Side-chain preferences of a nanobody interface with a Roseburia transcriptional regulator

An arginine in a loop near the N-terminus was the most distinctive residue of the site studied here, on a helix-turn-helix transcriptional regulator from Roseburia. Around it lay the exposed side chains of nearby helices and a polar C-terminal tail. All structures and changes in binding described below were computed, and none was measured.

Target sequence: MGLNNRVQMYRWKKKWSEEQLSRAAGVSRSVICKLENGANVNPTAEVAFRLADALNVDVRELFYYKGGEQDHGG

Starting nanobody: EVQLVESGGGLVQPGGSLRLSCAASGRISNIDSSGWYRQAPGKGRELVAGIEASGSVLGYADSVKGRFTISRDNAKNTLYLQMNSLRPEDTAVYYCAFGEAVYRGGIRLLRTYWGQGTLVTVSS

Here is the predicted structure of the unmutated complex.
Amino acid sequence: MGLNNRVQMYRWKKKWSEEQLSRAAGVSRSVICKLENGANVNPTAEVAFRLADALNVDVRELFYYKGGEQDHGG
Amino acid sequence: EVQLVESGGGLVQPGGSLRLSCAASGRISNIDSSGWYRQAPGKGRELVAGIEASGSVLGYADSVKGRFTISRDNAKNTLYLQMNSLRPEDTAVYYCAFGEAVYRGGIRLLRTYWGQGTLVTVSS
Repeated sequence: MGLNNRVQMYRWKKKWSEEQLSRAAGVSRSVICKLENGANVNPTAEVAFRLADALNVDVRELFYYKGGEQDHGG
Repeated sequence: EVQLVESGGGLVQPGGSLRLSCAASGRISNIDSSGWYRQAPGKGRELVAGIEASGSVLGYADSVKGRFTISRDNAKNTLYLQMNSLRPEDTAVYYCAFGEAVYRGGIRLLRTYWGQGTLVTVSS
């Protein structure tokens, strides 16, 4: 299990196409498509922050690891 | 602890219909967004349909638009996916997911609960 994301969900909240998000964030449509279609894509920090800024959400809400709140001791 | 249980999958002929259900056991205190995902063999998990806690539909994948309808029953914490005009390319394991907003150290985070998946096979 790797990094997961909510890019597509938040893009839909804005009612944006992939191209609109690409333009707003300065991130290629190919990168956006791969994030939306794959559970374990690991973007650069710059890409993650650009997408979060464009979608107007905290980067931690946009990208997360599986397990969320549960600790290792659980 | 919250558990999600999907039901309604099965084998159906092309053009047929199925209705998937996802019931949450336990309490999700602060529901954000919910959705249905699917994963065909050898492919990544893709978002099929999303819905807000309010019941407002967020969207559908282009491949299912006009054929699938997401809905929810807030009183039962149950999510539904009505699938009509099914095609062989809709064959996949379908997963429901509920998002919960949680706070840790004053920071708002989203926790996602996943169901076990229910297999939908569309074949003649």

Numbering is sequential rather than by an antibody scheme. Each round altered the template, the best nanobody up to that point, and was compared with it. Substituted residues always belong to the binder, and their contact partners to the target. Initially, binder framework residue L47 rested on target Q8, M9 and W12, while R108 in CDR3 formed a salt bridge with target E61.

Round 1 introduced D32E+L58K+I107L. D32 in CDR1 had grazed Y10 and K13, L58 in CDR2 had lain against W12 and K13, and I107 in CDR3 had no persistent partner. In their presence, predicted binding was diminished. No reliable pose emerged, possibly because a lysine at 58 would be repelled by target K13.

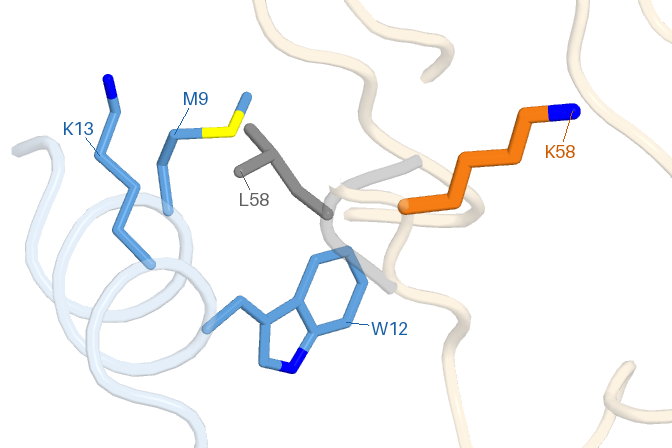
L58K on the template's pose near target M9, W12 and K13, with the old side chain gray, the new one orange and target residues blue. Dashes in these pictures mark polar contacts in a single prediction; some don't hold up in repeat predictions, and the text doesn't count them.

Round 2 made G59S+L110D+R111H. G59 in CDR2 had brushed W12; in CDR3, L110 had nestled against R6, Y10 and E61, and R111 against E69 and Q70. The binder was now expected to bind less readily, and could not be placed with confidence. Aspartate at 110 may have traded nonpolar packing for repulsion from target E61.

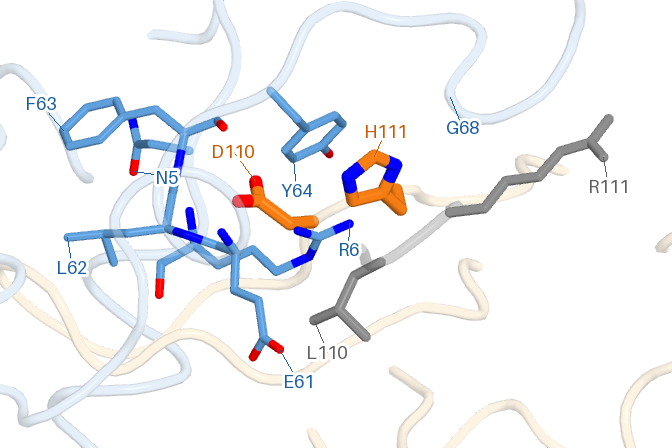
R111H and L110D on the template's pose near target R6, E61 and Y64.

Round 3 tested S33W+I107T+R111K. S33 in CDR1 had skimmed M9 and K13, I107 was unengaged, and R111 had met E69 and Q70. Against the template, the modelled hold was neither firmer nor looser, so the starting design stayed. In a shifted pose, W33 leaned on M9 while T107 and K111 had no lasting contacts. A gain at 33 may have offset a loss at 111.

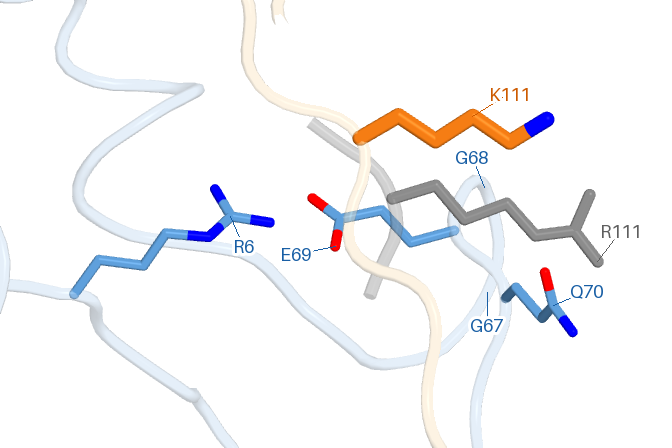
R111K near target R6, E69 and Q70.

Round 4 combined G50F+V102K+R111N. G50 in CDR2 had lightly met M9 and W12, V102 in CDR3 had no regular partner, and R111 had rested on the tail. With these substitutions, computed binding was diminished and the pose uncertain. Phenylalanine may have been too bulky for a glycine's place.

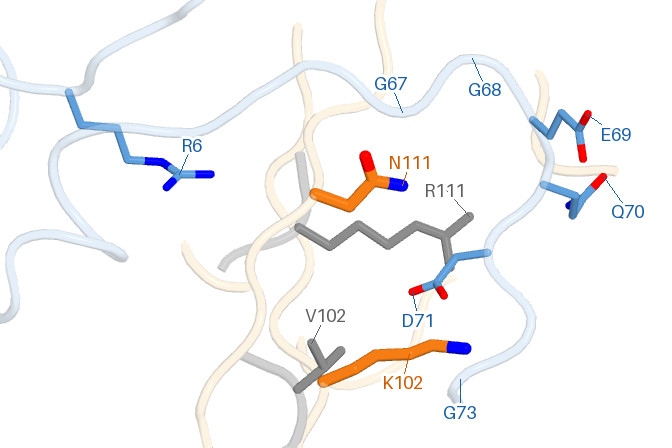
R111N and V102K near target R6, E69, Q70 and D71.

Round 5 brought G59L+L109K+T112Q. G59 had brushed W12; in CDR3, L109 was unengaged and T112 hydrogen-bonded to R6. The variant was predicted to bind less readily. It had no dependable pose, leaving crowding at 59 and loss of the hydrogen bond as possible causes.

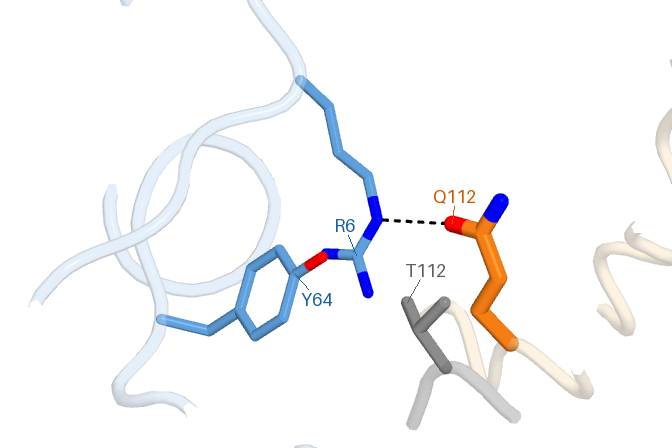
T112Q near target R6 and Y64.

Round 6 introduced I31P+S54D+L110I. Neither I31 in CDR1 nor S54 in CDR2 had a stable contact, while L110 had lain on R6, Y10 and E61. The predicted hold was firmer, and this variant became the template. P31 and D54 remained unengaged, and I110 kept R6 and E61. As the pose shifted, binder L58 left W12, but D32 formed a salt bridge with R6, the S33 backbone hydrogen-bonded to R6, and framework W114 hydrogen-bonded to Y64. Proline's rigidity or isoleucine's branching may have encouraged this better pairing of the arginine.

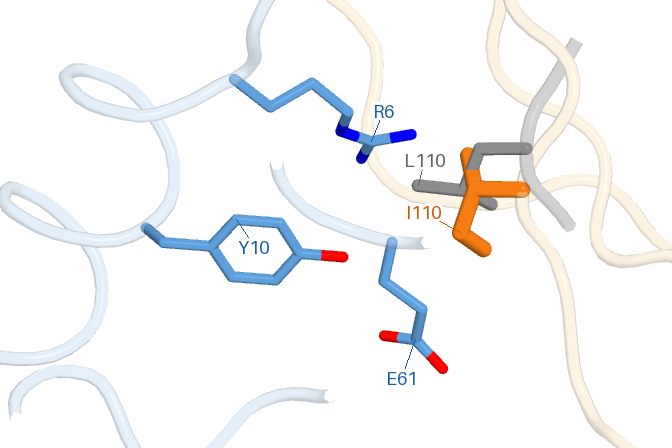
L110I near target R6, Y10 and E61.

Round 7 made S34G+G50S+G59Y. S34 in CDR1 had grazed M9, and both glycines had grazed W12. Predicted binding was greatly diminished, with no credible pose. The glycines may have left room for the target's large indole ring.

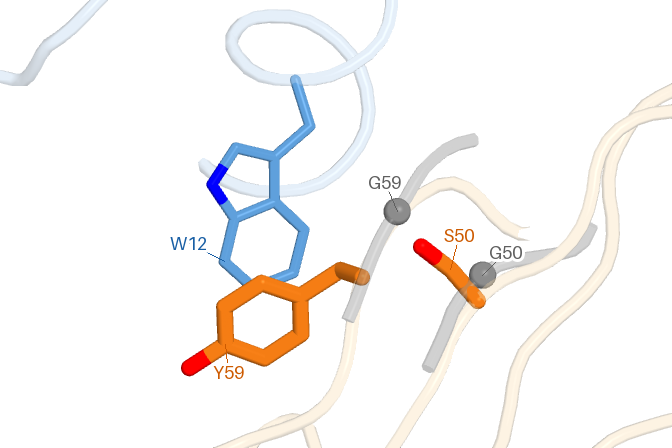
G59Y and G50S near target W12.

Round 8 altered CDR2 with E52M+L58M+G59K. E52 had just reached K13, L58 had lain on M9 and K13, and G59 had brushed W12. The binder was expected to bind far less readily, and its position was unresolved. Removing an acid and adding a base near target K13 was plausibly unfavorable.

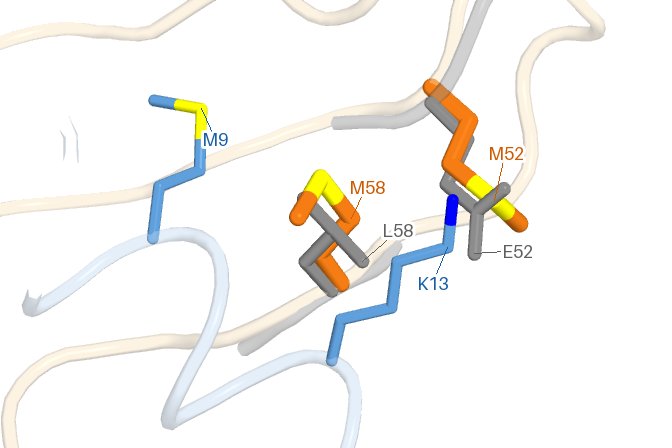
L58M and E52M on the template's pose near target M9 and K13.

Round 9 tested S33D+L109V+T112S. S33 had touched M9 and bonded to R6 through its backbone, L109 had rested on R60, and T112 had met Y64 and shared a backbone hydrogen bond with G68. The computed hold was about as firm as before, and the template stood. D33 kept the R6 bond and added a salt bridge to K13, V109 lost R60, and S112 kept only Y64. Gains and losses may have cancelled.

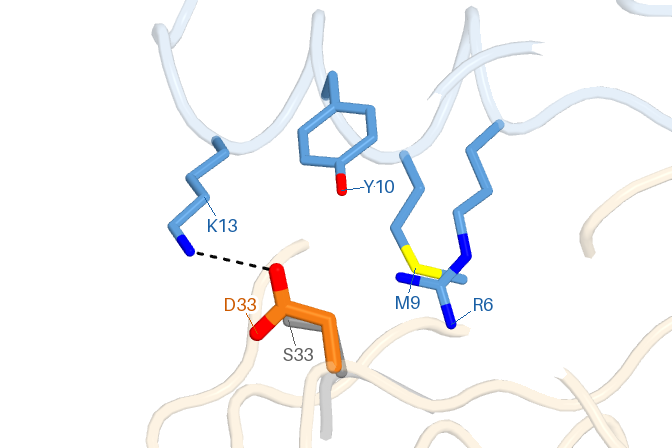
S33D near target R6, M9, Y10 and K13.

Round 10 combined L58I+G59L+I110W. L58 had contacted M9 and K13, G59 had skimmed W12, and I110 had sat against R6 and E61. In their presence, modelled binding fell sharply and no pose was trustworthy. Added bulk at 59 or 110 may have obstructed the fit.

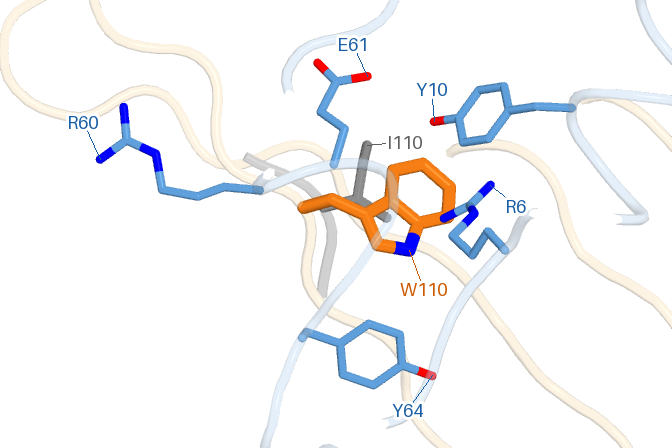
I110W on the template's pose near target R6, Y10, E61 and Y64.

Round 11 introduced S34D+G99D+T112M. S34 had grazed M9, G99 in CDR3 had grazed R6, and T112 had engaged Y64 and the G68 backbone. The binder was now predicted to bind far more readily and became the template. D34 still only grazed M9, but D99 formed a salt bridge with R6, and M112 lay on Y64 while sharing backbone hydrogen bonds with Q70 and H72. In the shifted pose, binder S33 exchanged its R6 bond for one to K13, framework E46 met N37, L58 regained W12, and W114 lost its Y64 bond. Charge pairing at R6 and anchoring of the tail probably both helped, though neither was tested alone.

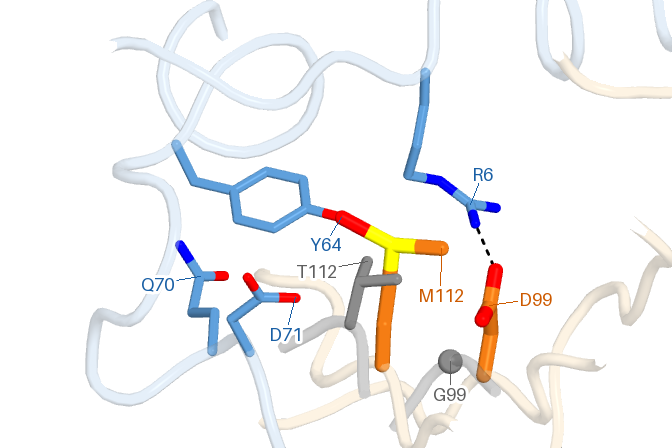
T112M and G99D near target R6, Y64, Q70 and D71.

Round 12 made S33I+I107E+L109N. S33 had touched M9 and hydrogen-bonded to K13, I107 had brushed D58, and L109 had rested on R60 and Q70. The predicted hold was much looser. I33 met R6, M9 and Y10, but E107 and N109 were unengaged. The pose moved, bringing binder D32 near target E61 and costing packing on N37, W12 and E61. That like-charge approach probably contributed.

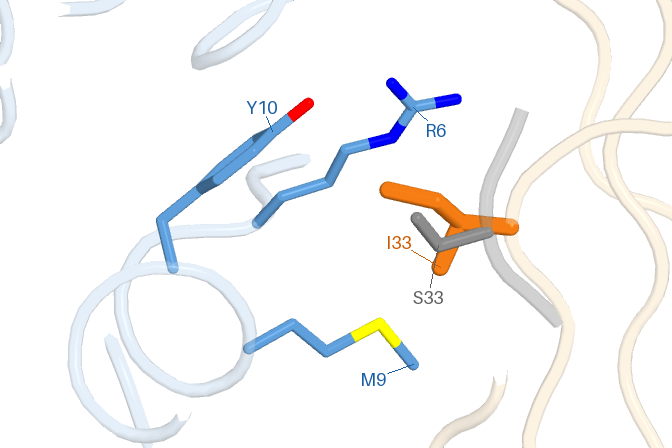
S33I near target R6, M9 and Y10, with the template laid onto the new pose.

Round 13 altered CDR3 with R104V+L109A+M112V. R104 had formed a salt bridge with E69, L109 had met R60 and Q70, and M112 had engaged Y64, Q70 and H72. With these substitutions, computed binding was diminished. V104 lost its partner, A109 only brushed E61, and V112 kept Y64 alone. Although binder D99 gained packing on R6, the shorter side chains seemed to loosen the grip on the tail.

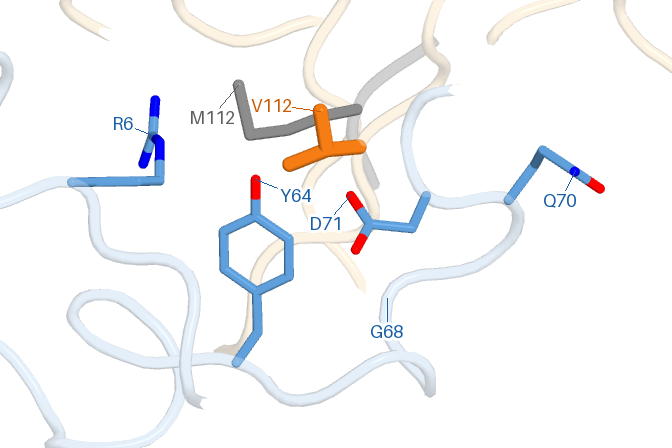
M112V near target R6, Y64, Q70 and D71.

Round 14 tested S33I+I110Y+M112T. S33 had engaged M9 and K13, I110 had lain on R6 and E61 with a backbone bond to Q70, and M112 had held Y64 and the tail. The variant was expected to bind far less readily. I33 kept only M9, and T112 had no lasting contact. Y110 hydrogen-bonded to R6 and Y10 and met E61 and Y64, but binder R108 lost its salt bridge to E61 and E46 left N37. The tyrosine's contacts apparently could not repay these losses.

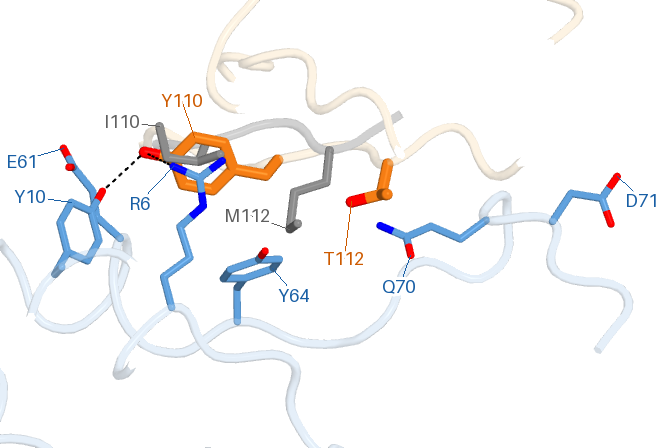
I110Y and M112T near target R6, Y10, E61, Y64 and Q70.

Round 15 combined L109M+I110V+M112W, at positions that had contacted R60 and Q70; R6, E61 and Q70; and Y64, Q70 and H72, respectively. The modelled hold was much looser than the template's. M109 was unengaged, V110 kept only E61, and W112 lay on N4, R6 and Y64, while binder E46 left N37. The loss of these residues' backbone bonds to the tail was a likely cause.

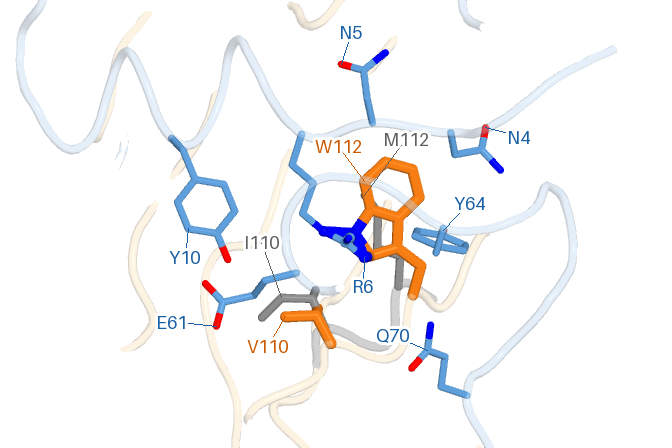
M112W and I110V near target N4, R6, E61, Y64 and Q70.

Round 16 introduced D32E+L58F+I107L. D32 had formed salt bridges with R6 and K13, L58 had lain on W12 and K13, and I107 had brushed D58. Predicted binding was greatly diminished. E32 and L107 were unengaged, while F58 spread over M9, W12 and K13. In a shifted pose, binder L47 gained a backbone bond to Q8 and A61 met W12, but packing on N37, E61 and R60 was lost. The longer acid may have fitted poorly between the basic residues, or the phenyl ring displaced the binder.

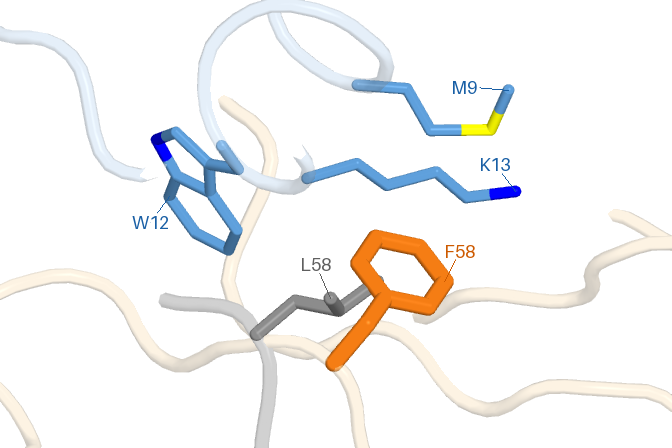
L58F near target M9, W12 and K13.

The best design overall came from round 11 and carried I31P+S34D+S54D+G99D+L110I+T112M. Its interface was modelled with confidence, and its predicted binding far exceeded that of the start.

Final nanobody: EVQLVESGGGLVQPGGSLRLSCAASGRISNPDSDGWYRQAPGKGRELVAGIEADGSVLGYADSVKGRFTISRDNAKNTLYLQMNSLRPEDTAVYYCAFDEAVYRGGIRLIRMYWGQGTLVTVSS

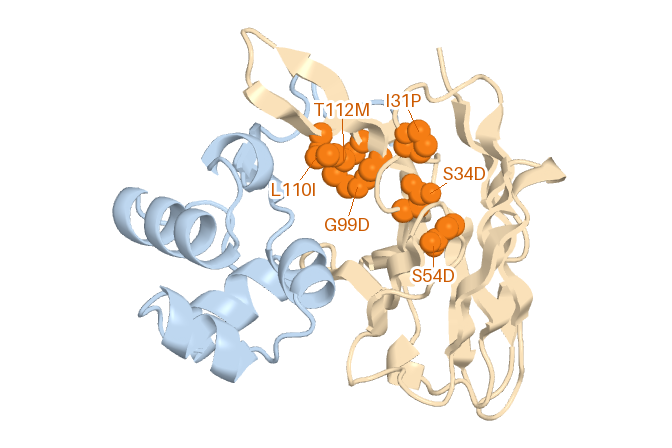
The final complex, with the target pale blue, the binder pale orange and side chains differing from the start as orange spheres.

Because substitutions came in groups, individual preferences remained inferences. The predictions favored acids facing the target's basic residues: binder D32 and D99 at R6, and D32 and E52 at K13, supported by a hydrogen bond from S33. They favored arginines at 104 and 108 opposite target E69 and E61, and leucines at 47 and 58 against the helix bearing W12. In CDR3, they favored leucine at 109 on target R60, isoleucine at 110 on R6 and E61, and methionine at 112 on Y64, with the backbone of binder I110, M112 and W114 bonded to the tail at Q70 and H72. Changes to avoid, by the same predictions, included replacing G50 or G59 beside target W12, lengthening D32, isoleucine at 33, an acid or aromatic ring at 110, and giving up M112 once it was in place.